Substitutions in a nanobody modelled against VapC

A phenylalanine on a target helix sat at the centre of this site, touched by all three CDRs of the starting nanobody. The target was the tRNA(fMet)-specific endonuclease VapC from Sphingomonadaceae. Every structure and binding outcome here was computed, and nothing was measured.

Target sequence: MADPVYLLDSNICIYVLEGGGSSLRDQIERCTPGEIVISSISYAEVMRGIPALEADKIEKAERFFDFFGVQEFSRAAALCYRDIPFKRGSFDRLIAAHALSLGLVVVTNNEDDFADVPGLKVENWTN

Starting nanobody: QVQLQESGGGLVQAGGSLRLSCAASGNISSLDTYGWYRQAPGKERELVAGIFDELISMYADSVKGRFTISRDNAKNTVYLQMNSLKPEDTAVYYCAVLLSRSGSGSGAVRYWGQGTQVTVSS

The predicted pose of the binder on its target:
């Protein structure tokens, strides 16, 4: 397994689970296994969005997360959050802190959500 | 219990092709995540290719562009098409079902096949 490079945000996870575009799938396939990981914050956000009665969708999402690997949100990630500009009600702030703490690139469909975070590398794989 | 049965291994000349098959049987209703691993003599077992459902495939750098993983959900069978084989591809190849359960968040192997030998002669 390669060392992690990329951390997927929640919208990218949802996009893949809904079938995704060929551009996103091609970018994922170019990566080496282990290079793409997912924050437990994104896991929480995606799982919260699946209705409880949709057991098949819940189980598919779990297998998706196991395929890439969920990174636990550590105390070190929480400390990085202190330095990120505040934005009420946004999980993007926690995902950015997690990426900074691990030195990873955030993969998103909207770079503007992260443009105000100093030192954060961001890529959009949906263009 | 799940059983994985590999087939299609053998001896092939460098530059040749082989297609490995892995048939899954038993309590397989929730198995969407498969991998092919290989172990050469004196080396650690390494991931060669992984597949999530029929949507996403990933490959080790050493085989990218030469190997293709695919899955037939109707037959509960996973394939590894191996083209442009090199002597370095000589190994025992294992089919694996990756962990699909909560709690760990890892892609740890839940079930292993028995393995099939692939030998590539120069």
């Amino acid at each position: 397994m390669a060392d992690p490079v990329y951390l997927l945000d929640s919208n990218i996870c949802i996009y893949v689970l809904e079938g995704g575009g060929s551009s996103l799938r091609d970018q994922i396939e170019r990566c080496t296994p282990g290079e793409i990981v997912i924050s437990s914050i994104s896991y929480a956000e995606v799982m919260r969005g699946i209705p409880a009665l949709e057991a098949d969708k819940i189980e598919k999402a779990e297998r998706f997360f196991d395929f890439f690997g969920v990174q636990e949100f550590s105390r070190a990630a929480a400390l990085c959050y202190r330095d990120i500009p505040f934005k009420r009600g946004s999980f993007d702030r926690l995902i950015a802190a997690h990426a900074l703490s691990l030195g990873l690139v955030v993969v998103t469909n909207n770079e503007d959500d992260f443009a105000d975070v100093p030192g954060l590398k961001v890529e959009n794989w949906t263009n | 219990q799940v059983q994985l049965q590999e087939s299609g291994g053998g001896l092939v000349q460098a530059g040749g092709s082989l297609r490995l098959s892995c048939a899954a049987s038993g309590n397989i209703s929730s198995l969407d995540t498969y991998g092919w691993y290989r172990q050469a003599p004196g080396k650690e077992r390494e991931l060669v290719a992984g597949i999530f459902d029929e949507l996403i495939s990933m490959y080790a750098d050493s085989v990218k562009g030469r190997f293709t993983i695919s899955r037939d959900n109707a037959k509960n069978t996973v394939y590894l098409q191996m083209n442009s084989l090199k002597p370095e591809d000589t190994a025992v190849y294992y089919c694996a079902v990756l962990l699909s359960r909560s709690g760990s968040g890892s892609g740890a192997v839940r079930y292993w096949g028995q393995g099939t030998q692939v030998t590539v002669s120069s």

Numbering runs sequentially along each chain, not by an antibody scheme. Substitutions were always in the binder, and each mutant was built on and compared with the reference, the best design up to that point.

Ser100Arg replaced a CDR3 serine that grazed target Asp66. It was predicted to be binding-neutral and was not kept. The arginine lay against Asp66 without forming a salt bridge, which may explain the indifference.

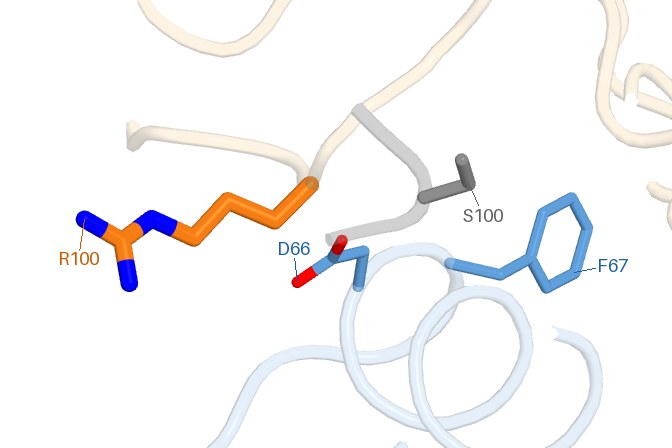
Ser100Arg beside target Asp66 and Phe67, with the old binder overlaid on the new pose, the old side chain gray, the new one orange and target residues blue. Dashes in these pictures mark polar contacts in a single prediction; the description keeps to bonds found in a majority of the models.

Met58Tyr changed a CDR2 residue nestled among target Ile28, Cys31, Pro33, Phe67 and Phe68. Predicted binding deteriorated sharply. No reliable pose emerged, perhaps because a rigid ring could not fit where the flexible methionine had.

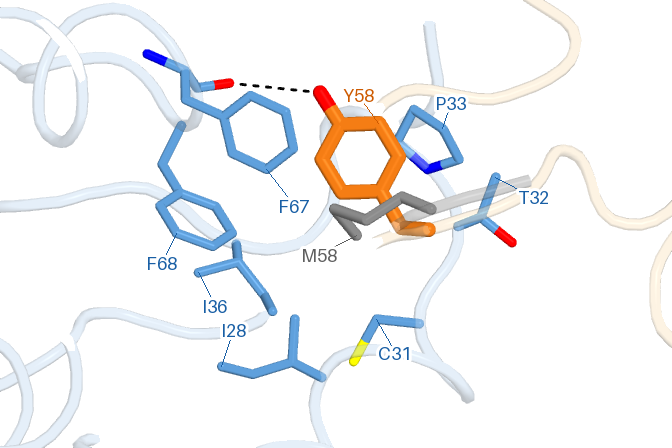
Met58Tyr among target Ile28, Cys31, Pro33, Phe67 and Phe68.

Met58Ala cut the same side chain back to a methyl group. The computed verdict was greatly reduced binding. The binder again had no dependable placement, suggesting that this pocket needed filling as well as a suitable shape.

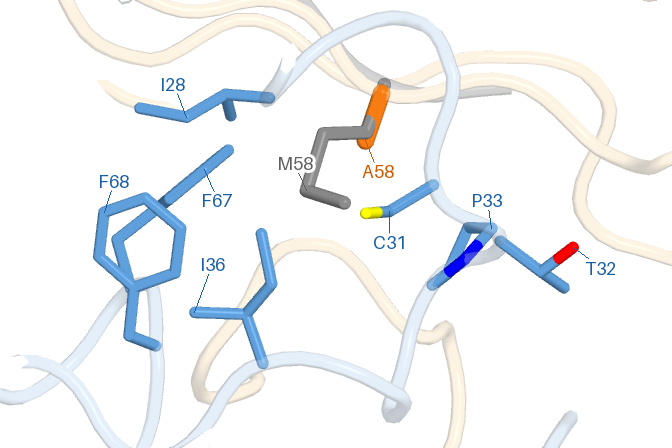
Met58Ala among target Ile28, Cys31, Pro33, Phe67 and Phe68.

Thr33Pro altered a CDR1 residue resting on target Phe67. Modelled in complex, this mutant seemed a stronger binder, and it became the reference. The proline touched both Arg63 and Phe67 of the target, and the pose shifted. Binder Ser29 gained a hydrogen bond to target Glu59, and binder Leu31 met target Glu59 and Lys60, while binder Ser30 lost its backbone bond to Arg63. Proline may have held the loop in a shape that suited the helix.

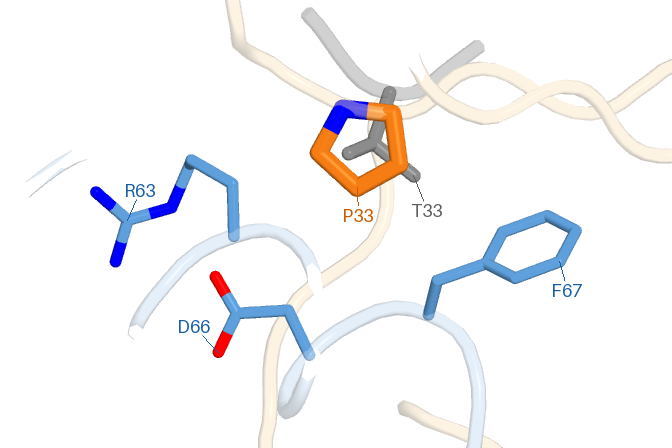
Thr33Pro beside target Arg63, Asp66 and Phe67.

Phe52Trp, Ile56Phe and Gly107Lys came together. In CDR2, Phe52 had contacted target Lys60, Arg63, Phe64 and Phe67, and Ile56 had contacted target Val16, Arg25, Ile28 and Phe67. Gly107 in CDR3 had no steady partner. For predicted binding, the combination was very harmful. It gave no trustworthy pose, plausibly through crowding by the larger rings, though no single substitution could be blamed.

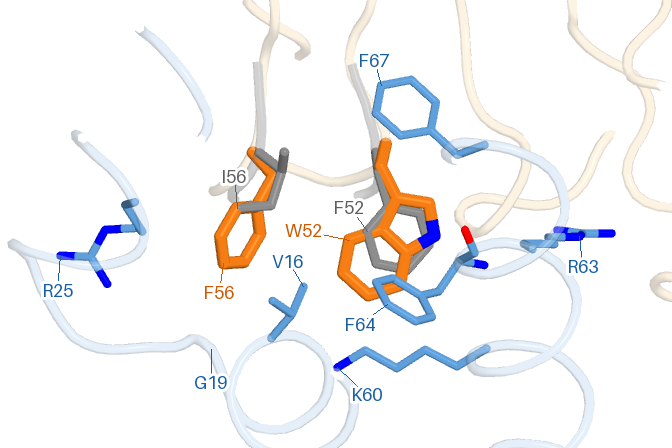
Phe52Trp and Ile56Phe near target Val16, Arg25, Lys60, Arg63, Phe64 and Phe67.

Phe52Ile removed the ring lying against target Lys60, Arg63, Phe64 and Phe67. This was a large loss for predicted binding. The complex could not be modelled with confidence, so a branched hydrophobic group apparently could not replace a flat aromatic face.

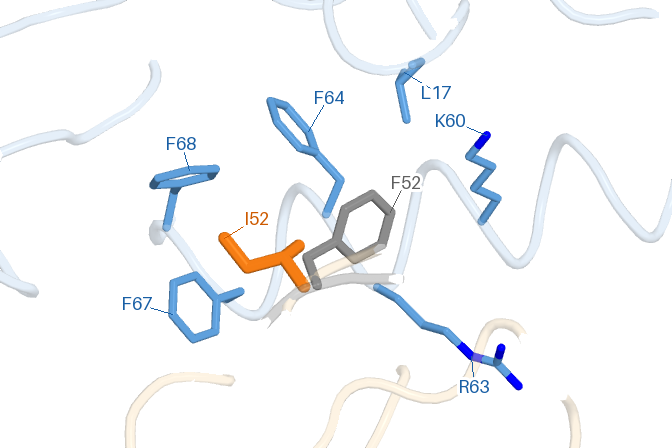
Phe52Ile near target Lys60, Arg63, Phe64 and Phe67.

Ser100Lys put a positive charge where the serine now rested on target Asp66. Predicted binding remained comparable, and the reference stood. The lysine leaned on target Arg63 instead, with no salt bridge to Asp66.

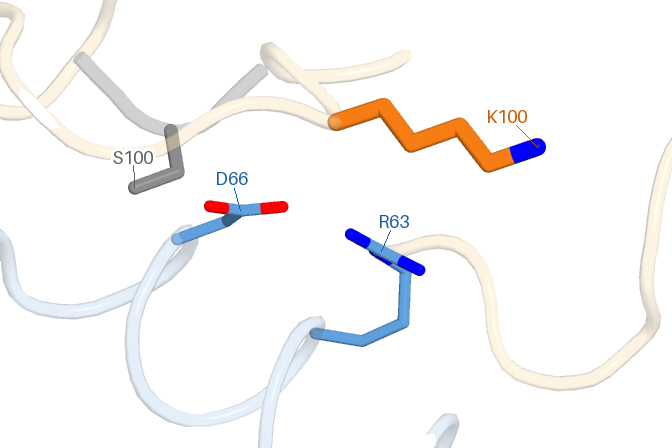
Ser100Lys beside target Arg63 and Asp66, with the old binder overlaid on the new pose.

Met58Gln placed an amide where methionine was touching target Cys31, Pro33, Phe67 and Phe68. The computed verdict was improved binding, and the substitution was kept. Glutamine hydrogen-bonded to the backbone of target Ile28 and Cys31 and sat against target Ile28 and Pro33. It probably worked by matching methionine's reach while satisfying polar backbone groups. Binder Leu55, Tyr59 and Arg101 also gained contacts, while Leu47 and Ile56 lost some.

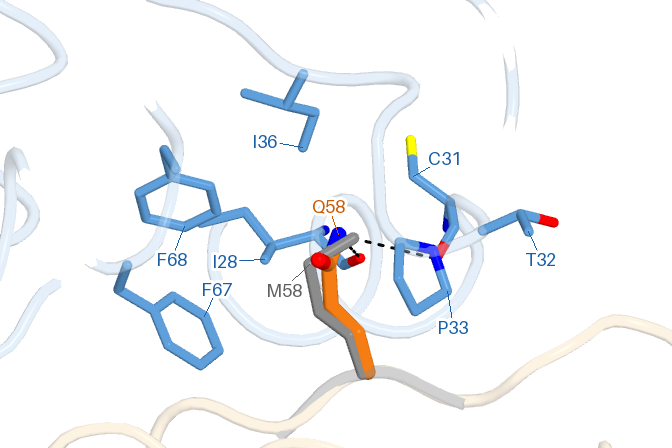
Met58Gln among target Ile28, Cys31, Pro33, Phe67 and Phe68.

Leu55Gly, Arg101Pro and Ser102Arg were combined. Leu55 in CDR2 had lain against target Arg25. In CDR3, Arg101 had touched target Met1 and Phe67 and bonded to the backbone of Asp66 and Phe67, while Ser102 had no lasting contact. The modelled mutant seemed a weaker binder and was dropped. The glycine backbone bonded to Arg25, the proline made no steady contact, and the new arginine brushed target Val70. Binder Asp53 also switched its salt bridge from target Lys60 to Arg25, leaving several possible causes.

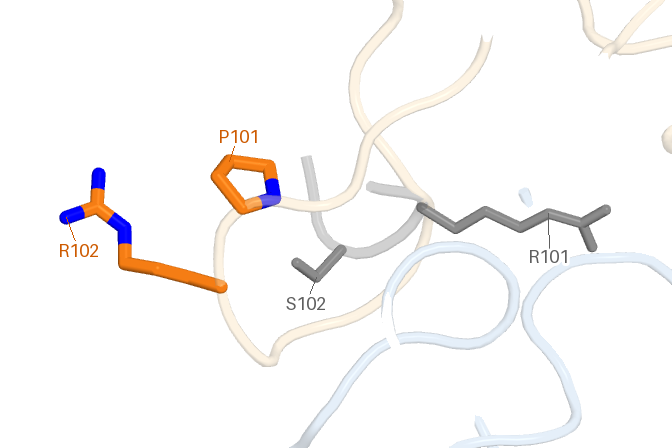
Arg101Pro and Ser102Arg, with the old binder overlaid on the new pose.

Arg101Pro alone replaced that same arginine, with its contacts to target Met1, Asp66 and Phe67. For predicted binding it was inconsequential, and it was not kept. Proline only skimmed Asp66, so those contacts looked dispensable, and the triple mutant's decline probably involved its other substitutions.

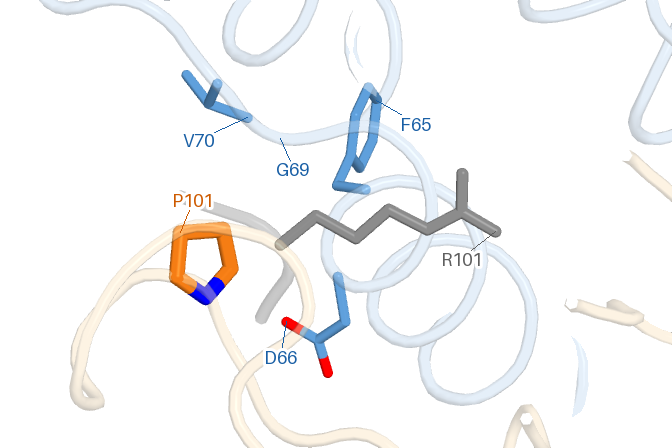
Arg101Pro near target Phe65, Asp66, Gly69 and Val70, with the old binder overlaid on the new pose.

Arg101Gly removed that side chain entirely. It was binding-neutral in the prediction, and arginine stayed. Glycine bonded to target Asp66 through its backbone, again suggesting that the side chain contributed little.

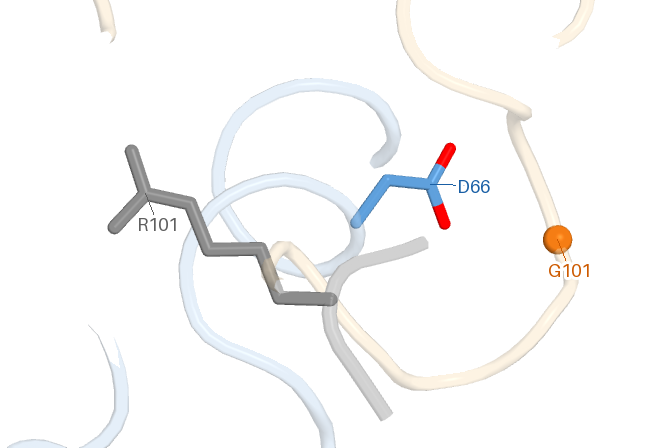
Arg101Gly beside target Asp66, with the old binder overlaid on the new pose.

Leu31Lys changed the CDR1 leucine lying on target Glu59 and Lys60. Modelled binding remained comparable, leaving the reference unchanged. Lysine kept both contacts and added a salt bridge to target Asp56, possibly offset by the loss of the bridge between binder Asp53 and target Lys60.

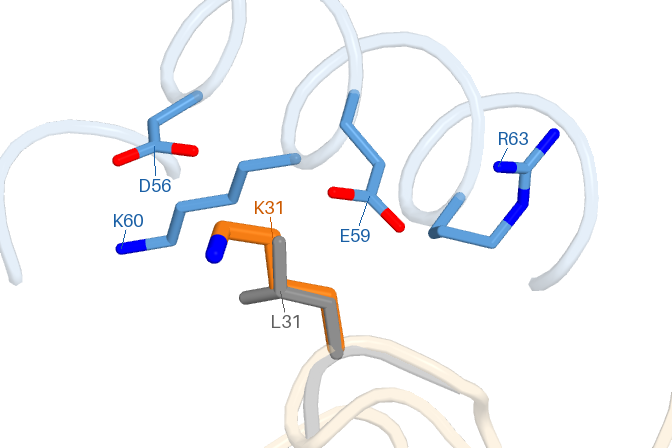
Leu31Lys beside target Asp56, Glu59, Lys60 and Arg63.

Leu31Phe offered the same Glu59 and Lys60 patch a ring. The verdict was improved predicted binding, and this became the reference. Phenylalanine spanned target Asp56, Glu59, Lys60 and Arg63, probably covering more of the hydrocarbon stems of these charged residues.

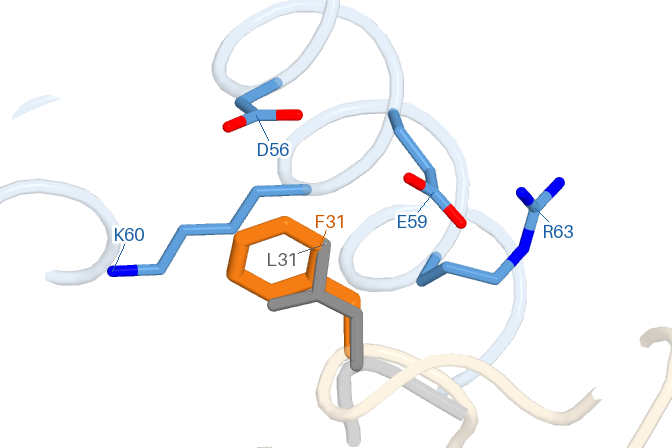
Leu31Phe beside target Asp56, Glu59, Lys60 and Arg63.

Ser100Arg was tried on this reference, where the serine lightly touched target Asp66. The modelled mutant seemed no different as a binder and was set aside. As before, arginine met Asp66 without pairing charges.

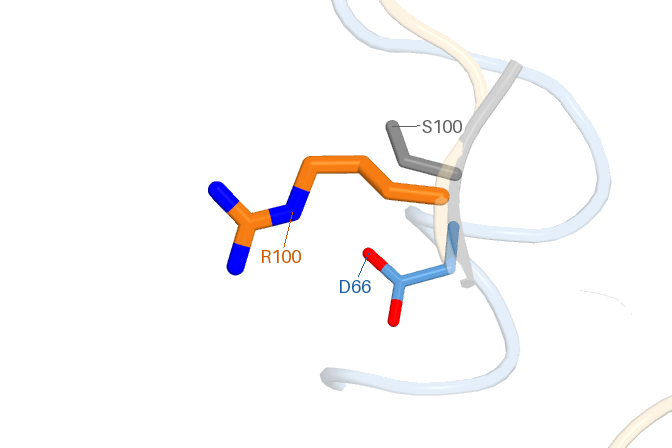
Ser100Arg beside target Asp66.

Ser57Ala, Ser100Arg and Val109Thr were made together. Ser57 in CDR2 had grazed target Ile28 and Glu29, Ser100 had grazed target Asp66, and Val109 in CDR3 had no steady contact. For predicted binding the set was beneficial, and all three were carried forward. Arg100 now formed a salt bridge with Asp66 despite lying near the like charge of target Arg63, which itself paired with binder Asp32. The alanine and threonine gained no contacts. The salt bridges may have helped, but Ser100Arg alone had been neutral, and the contacts did not explain what its companions added.

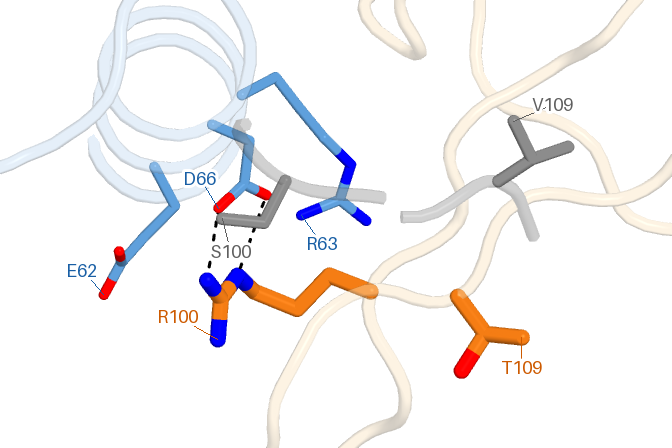
Ser100Arg and Val109Thr with target Glu62, Arg63 and Asp66, the old binder overlaid on the new pose.

Phe52Tyr, Tyr59Phe and Leu98Phe changed the ring beside target Phe64 and Phe67, a CDR2 contact with target Glu29, and a CDR3 contact with target Asp66. Together they were a large loss for predicted binding. Tyr52 hydrogen-bonded to the backbone of target Lys60, but both new phenylalanines made only glancing contacts. Binder Asp53 lost its salt bridge, and binder Ile56 left target Val16 and Arg25. CDR2 may have been unseated, though the responsible substitution was not isolated.

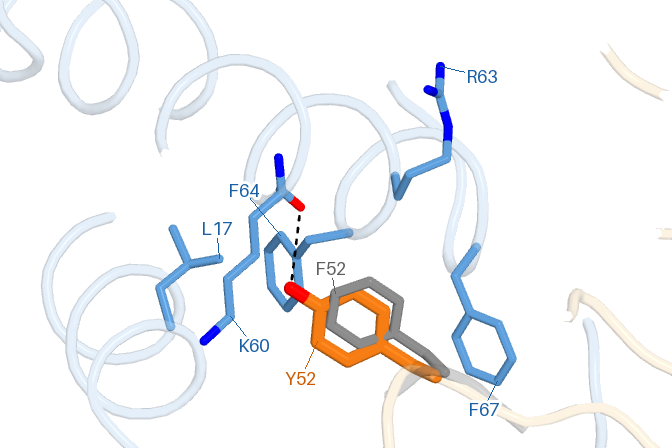
Phe52Tyr near target Leu17, Lys60, Arg63, Phe64 and Phe67.

Leu98Val shortened the residue resting on target Asp66. Predicted binding deteriorated greatly. Valine still touched Asp66 and binder Arg100 gained a salt bridge to target Glu62, but binder Phe31 came away from target Glu59, Lys60 and Arg63. Leucine may have supported the way CDR1 sat on the helix.

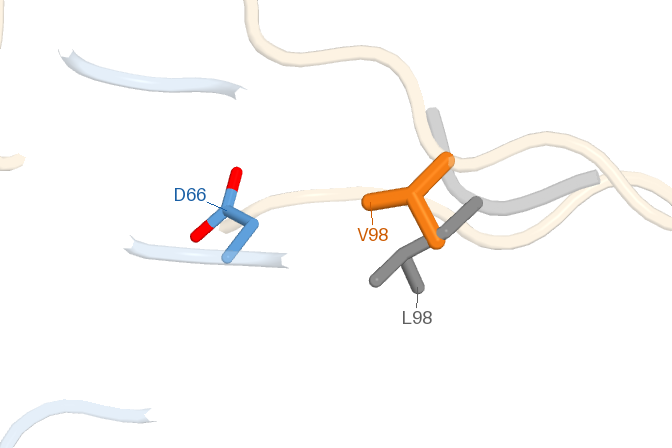
Leu98Val beside target Asp66.

The best design carried Leu31Phe, Thr33Pro, Ser57Ala, Met58Gln, Ser100Arg and Val109Thr. It was predicted to bind far better than the start, with a confidently modelled interface.

Final sequence: QVQLQESGGGLVQAGGSLRLSCAASGNISSFDPYGWYRQAPGKERELVAGIFDELIAQYADSVKGRFTISRDNAKNTVYLQMNSLKPEDTAVYYCAVLLRRSGSGSGATRYWGQGTQVTVSS

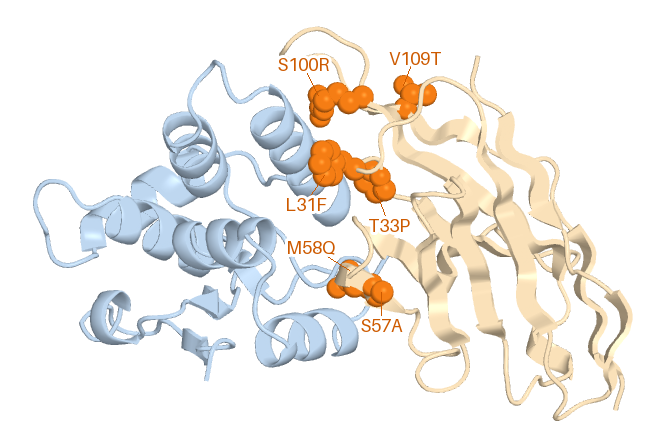
The whole final complex, with the target pale blue, the binder pale orange and side chains that differ from the start as orange spheres.

Overall, the predictions favored a binder that covered the target helix from Glu59 to Phe67, using phenylalanine at binder positions 31 and 52, proline at 33 and leucine at 98. At binder position 58 they favored glutamine, slim and able to bond to the backbone of target Ile28 and Cys31. Salt bridges from binder Asp32, Asp53 and Arg100 bordered this core, though the aspartates were never varied and the arginine was favored only in combination. Binder position 101 was tolerant. The changes to avoid were tyrosine or alanine at 58, isoleucine at 52 and valine at 98, along with the combinations that enlarged the ring at 52. A lone added positive charge brought no predicted gain.